# Tuning a nanobody against a Leptospiraceae protein

The target is a polymerase nucleotidyl transferase domain-containing protein from a Leptospiraceae bacterium.

Target sequence: MIPPFNTHPLVRQYNDIKKYFRKYETDLSRERIHEFREYARLIDLANMHVAFDITGSLNFGMTVDQSDVDVVLYVHCDDHGLTECTRDNCGKFRDIETQILQTLIRAYAARRHDLQIIDCVNLTLLGHELDRGNAEADIVLRFAFYRSICRSINAALLRPYHLKLQNNSQLVEDLKPHLFAVFDGLCNSSQHRLSMRKYQERLRAMDVAIPDSILTQIRNHLDDFADYDRNEEVLGRLHE

Starting nanobody, numbered sequentially along the chain: EVQLVESGGGLVQAGGSLRLSCVASGIDIKDKEMAWYRQPPGNERDWVATISLRGTEYADSVKGRFTVSRDNAKNTLYLQMNSLEPEDTATYYCWDEEDHIWGQGTLVTVSS

All structures and binding outcomes here are computer predictions, not measurements.

## The three CDR loops

Problem: How does the starting nanobody, our reference, respond to D31T in CDR1 and E97Y in CDR3?

Solution: The design ranks far lower. Tyr97 trades glutamate's hydrogen bond to the target's Met1 backbone for contacts with Ala155, Ala156 and Arg159, while position 31 still hydrogen-bonds to target Arg37. Removing two acids beside an arginine-rich surface may outweigh the new contacts.

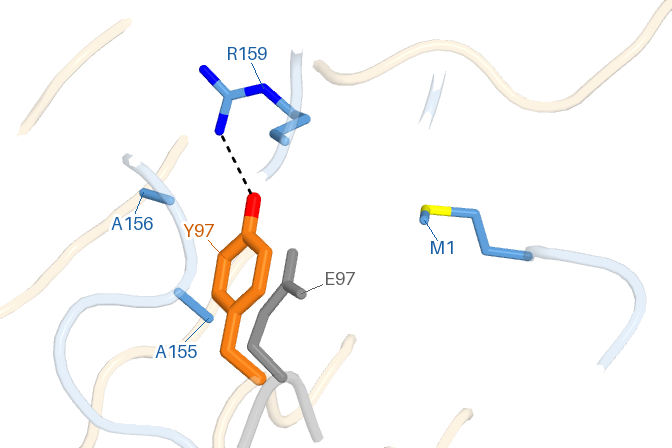
E97Y near Met1, Ala155, Ala156 and Arg159, with the old side chain gray, the new one orange and target residues blue. In every panel, a dashed line is a polar contact in that particular model; the text follows the consensus of the predictions, so the two can differ.

Problem: What happens when CDR2 takes S52Y and L53V?

Solution: The pair is predicted to diminish binding sharply. Tyr52 settles against target Ala156, but the shorter Val53 gives up target Asn154, and binder Glu98 loses its packing against target Ser152. Either mutation could be responsible.

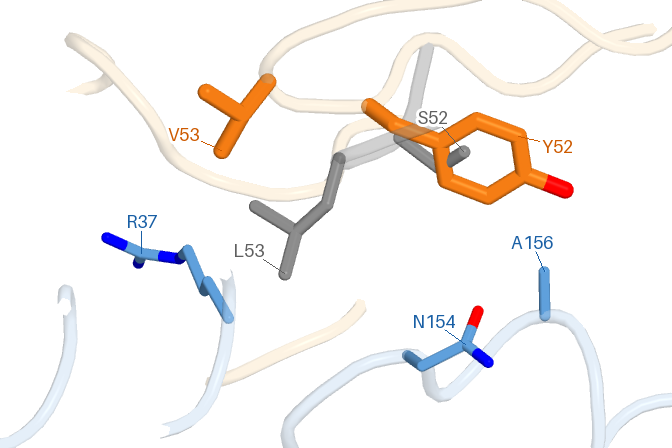
S52Y and L53V near target Arg37, Asn154 and Ala156, with the old binder overlaid on the new pose.

Problem: Does D99S, which removes a CDR3 charge, help or hurt?

Solution: It is computed to be strongly unfavorable. Asp99 forms a salt bridge with target Arg22, which neutral serine only grazes, suggesting that this charge pair matters.

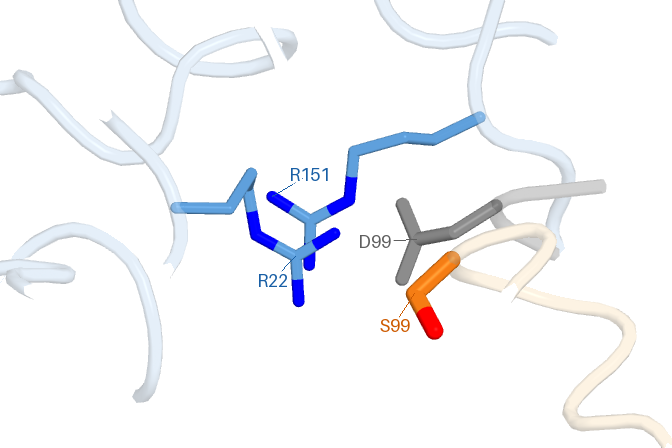
D99S beside target Arg22 and Arg151.

Problem: How do L53Y and E57A fare in CDR2?

Solution: The design ranks about level, and the reference stays. Position 53 shifts from target Asn154 to Arg37, and Ala57 loses the salt bridge to target Arg159. That bridge may be dispensable, or offset by gains such as binder Arg54's hydrogen bond to target Asn154.

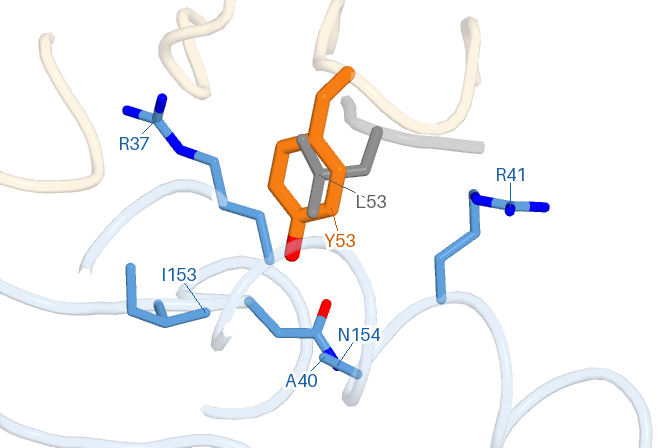
L53Y near target Arg37 and Asn154, with the old binder overlaid on the new pose.

Problem: What does a nonpolar ring in CDR3, H100F, do?

Solution: It ranks lower. Phe100 keeps the contact with target Pro3 and adds Ile149 and Cys150, but binder Glu98 loses its backbone hydrogen bond with target Ser152. Pairing with that strand may be worth more than extra packing.

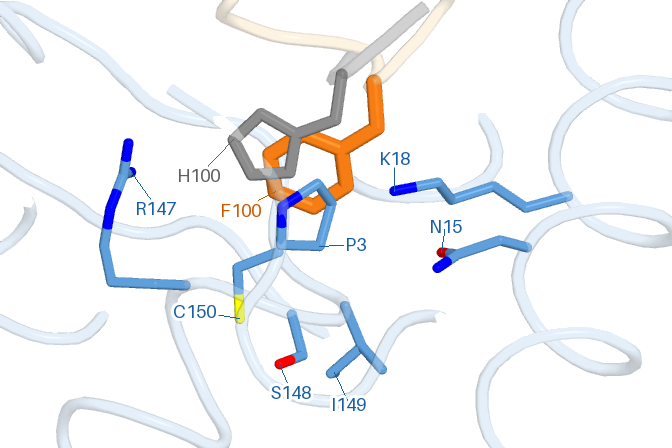
H100F among target Pro3, Ile149 and Cys150.

Problem: How does CDR2 handle the positive charge of L53R?

Solution: The mutation is predicted to diminish binding. Where leucine rests on target Asn154, arginine hydrogen-bonds to the target's Ala40 backbone and lies against Arg41, whose like charge may repel it.

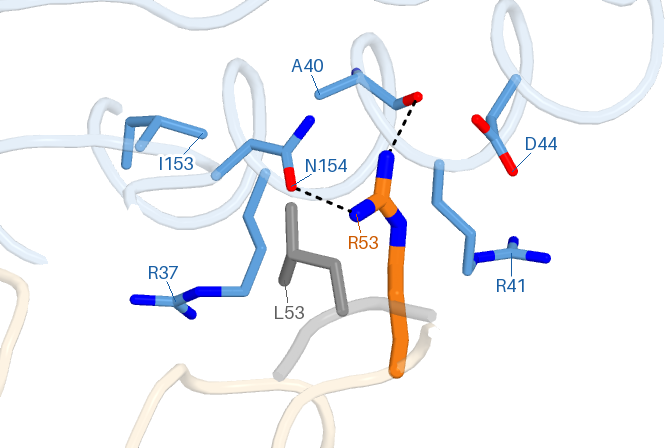
L53R near target Ala40, Arg41 and Asn154.

Problem: What follows when R54G removes a CDR2 side chain?

Solution: It is predicted to boost binding, and this design becomes the reference. The salt bridge to target Asp44 disappears, but binder Leu53 leaves target Asn154 and, along with binder Asp31, meets target His34. Framework Tyr37 gains a hydrogen bond to target Arg159. Small, flexible glycine may let the loop settle against the helix.

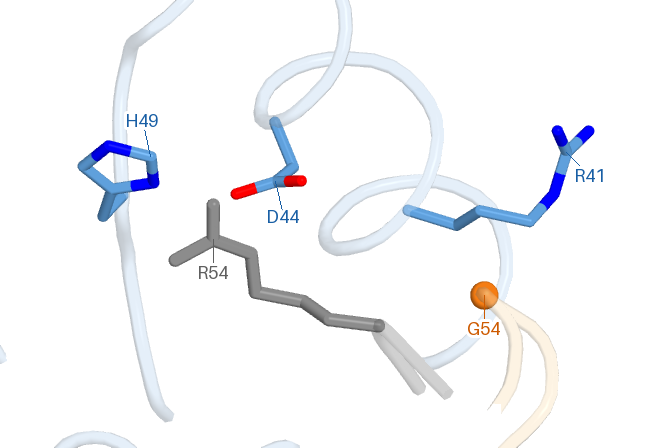
R54G near target Arg41 and Asp44.

## CDR1 and the acidic stretch of CDR3

Problem: With R54G carried forward, what do I27N and D31N do in CDR1?

Solution: The design ranks lower. Position 27 still skims target Arg22, and position 31 still meets His34, so the local contacts do not explain the drop. Farther away, binder Trp102 loses a hydrogen bond to the target's Met1 backbone.

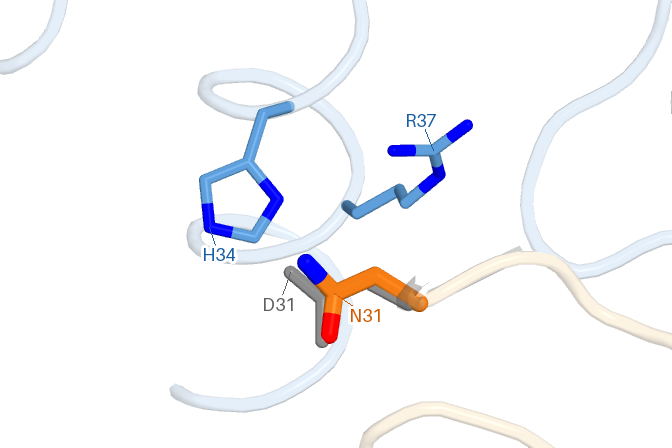
D31N beside target His34 and Arg37.

Problem: What if D31N is paired with E98H in CDR3?

Solution: This is computed to be highly unfavorable, and no reliable pose emerges. In the reference, Glu98 forms a salt bridge with target Arg37 and lies along Ser152 and Ile153. Histidine probably cannot replace that charge pairing, though its effect is not isolated.

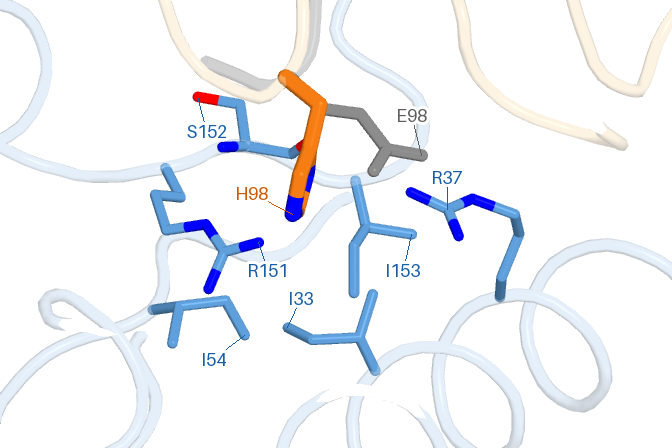
E98H near target Arg37, Ser152 and Ile153.

Problem: How do E33D in CDR1 and D99I in CDR3 fare together?

Solution: They rank far lower. The shorter Asp33 keeps hydrogen bonds to the target backbone at Asn154 and Ala155 but loses Ala156. Ile99 touches target Arg22 and Arg151 without aspartate's salt bridges to them. Both losses plausibly contribute.

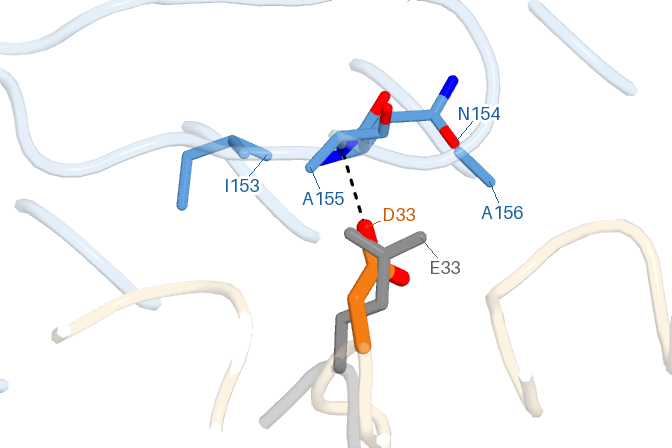
E33D beside target Asn154, Ala155 and Ala156.

Problem: What is the effect of enlarging CDR1 with D31Q and E33F?

Solution: Predicted binding is greatly diminished, and the nanobody's placement becomes uncertain. Phenylalanine cannot make Glu33's hydrogen bonds to the target backbone, a likely cost, though Gln31 might also disturb the contact with target His34.

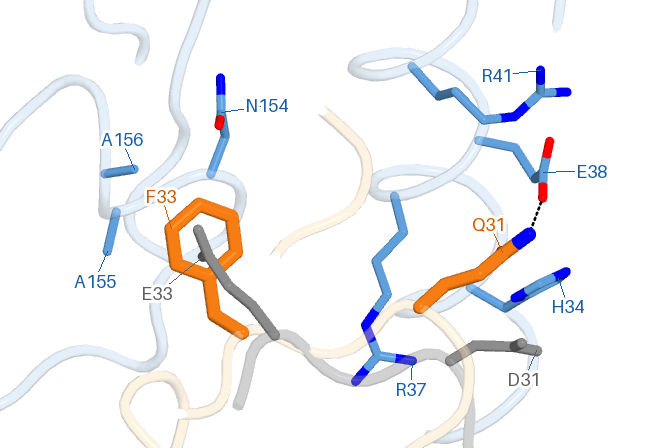
D31Q and E33F with target His34, Asn154, Ala155 and Ala156.

Problem: Where does a design with D31Y in CDR1 and E98I in CDR3 rank?

Solution: Far lower, with no dependable pose from which to read new contacts. Isoleucine lacks the charge that Glu98 offers target Arg37, and tyrosine adds bulk near target His34. Either could matter.

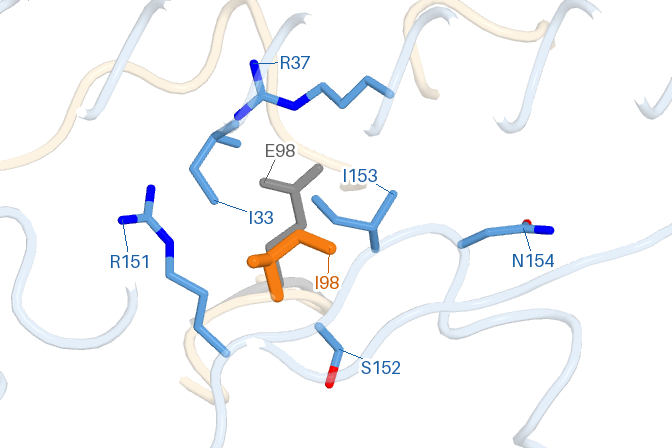
E98I near target Arg37 and Ser152, with the variant overlaid on the reference pose.

## Around the target's helices and amino terminus

Problem: What comes of exchanging a CDR1 charge for a large aromatic group with K32W?

Solution: The mutation is computed to be strongly unfavorable. Lys32 sits near the like-charged target Arg22, yet Trp32 only brushes Arg37, and binder Asp31 and Leu53 both lose target His34. The bulk may shift the nanobody enough to outweigh any relief from repulsion.

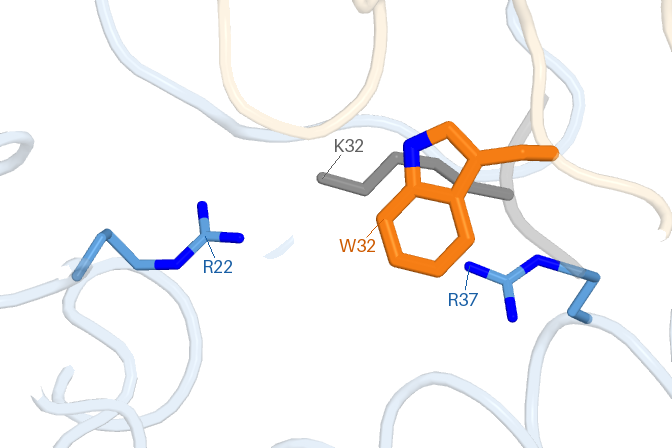
K32W with target Arg22 and Arg37.

Problem: With glycine now next door in CDR2, how does L53K perform?

Solution: It ranks far lower. Leu53 nestles among target His34, Arg37, Glu38 and Arg41, whereas lysine makes only a salt bridge with Glu38. Binder Tyr37 and Thr50 also lose their hydrogen bonds to target Arg159. The charge pair seems a poor substitute for broad packing.

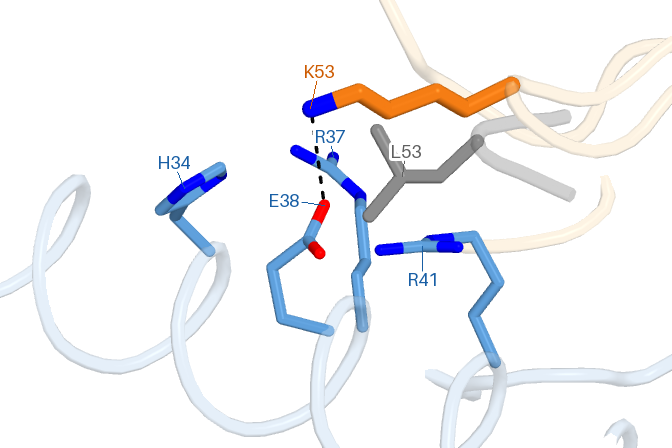
L53K among target His34, Arg37, Glu38 and Arg41.

Problem: How do smaller polar residues fare, with K30T in CDR1 and E98S in CDR3?

Solution: They are predicted to diminish binding severely, leaving the pose unresolved. Lys30 hardly reaches target Arg37, so losing Glu98's salt bridge to it is the likelier cause, although the mutations are not tested separately.

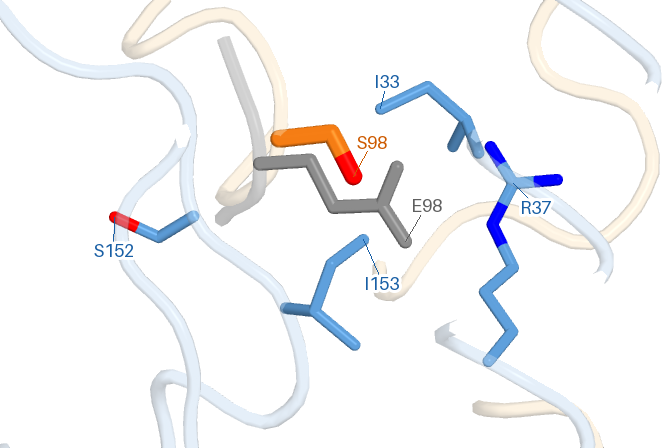
E98S near target Arg37 and Ser152, with the variant overlaid on the reference pose.

Problem: What do D99E and I101Q do to CDR3?

Solution: The design ranks much lower. Glu99 keeps the salt bridge to target Arg22 but loses Arg151, while position 101 remains at the fringe of target Lys19. Binder Leu53 also parts from target His34. The acid's length may matter, though Gln101 could share the cost.

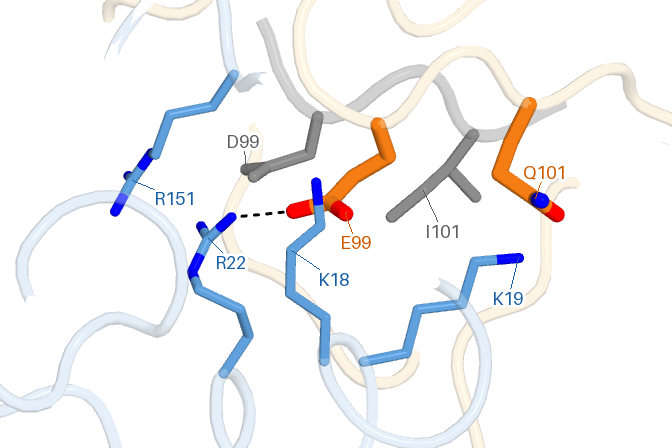
D99E and I101Q near target Lys19, Arg22 and Arg151.

Problem: What results from G26W in CDR1 and W95V in CDR3?

Solution: The pair is computed to be favorable and joins the reference. Trp26 lies against target Lys23, which glycine scarcely reaches. Val95 gives up most of the contact with target Met1, while framework Arg45 gains target Ile2. The ring may suit lysine's long hydrocarbon stem, but neither mutation can be credited alone.

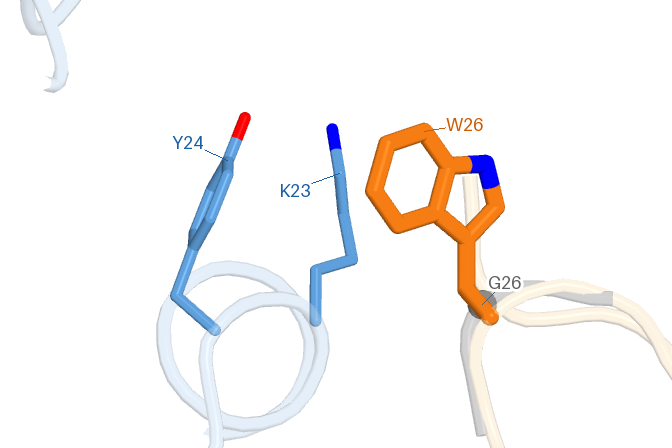
G26W beside target Lys23 and Tyr24.

## The whole interface

The best design carries G26W, R54G and W95V, and ranks far higher than the start, with a confidently predicted interface.

Final sequence: EVQLVESGGGLVQAGGSLRLSCVASWIDIKDKEMAWYRQPPGNERDWVATISLGGTEYADSVKGRFTVSRDNAKNTLYLQMNSLEPEDTATYYCVDEEDHIWGQGTLVTVSS

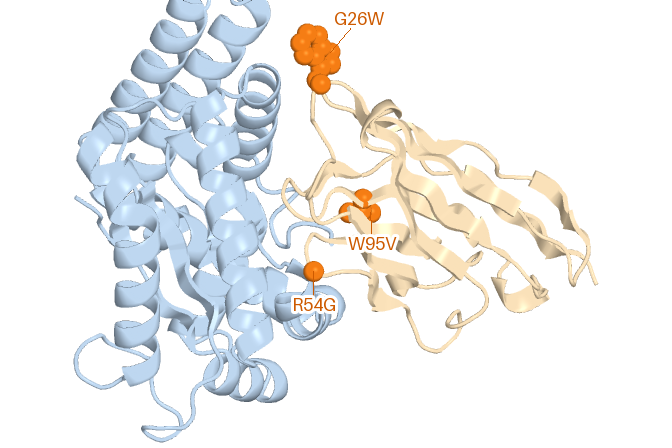
The final complex, with the target pale blue, the binder pale orange and the mutations G26W, R54G and W95V as orange spheres.

The predictions favor precisely placed acids on the binder. Glu98 pairs with target Arg37 while its backbone bonds to Ser152, Asp99 bridges target Arg22 and Arg151, and Glu33 reaches the target backbone from Asn154 to Ala156. Every design that alters one of these acids ranks far lower, although only Asp99 is changed alone.

Around that core, the predictions favor an uncharged residue such as leucine at binder position 53 against the target helix, glycine at 54, and tryptophan at 26 together with valine at 95. They argue against a positive charge at 53, tryptophan at 32 and phenylalanine at 100, where the final design's histidine hydrogen-bonds to target Cys150 and Ser152. New contacts are expected to help most when they leave the polar core and the helix packing intact.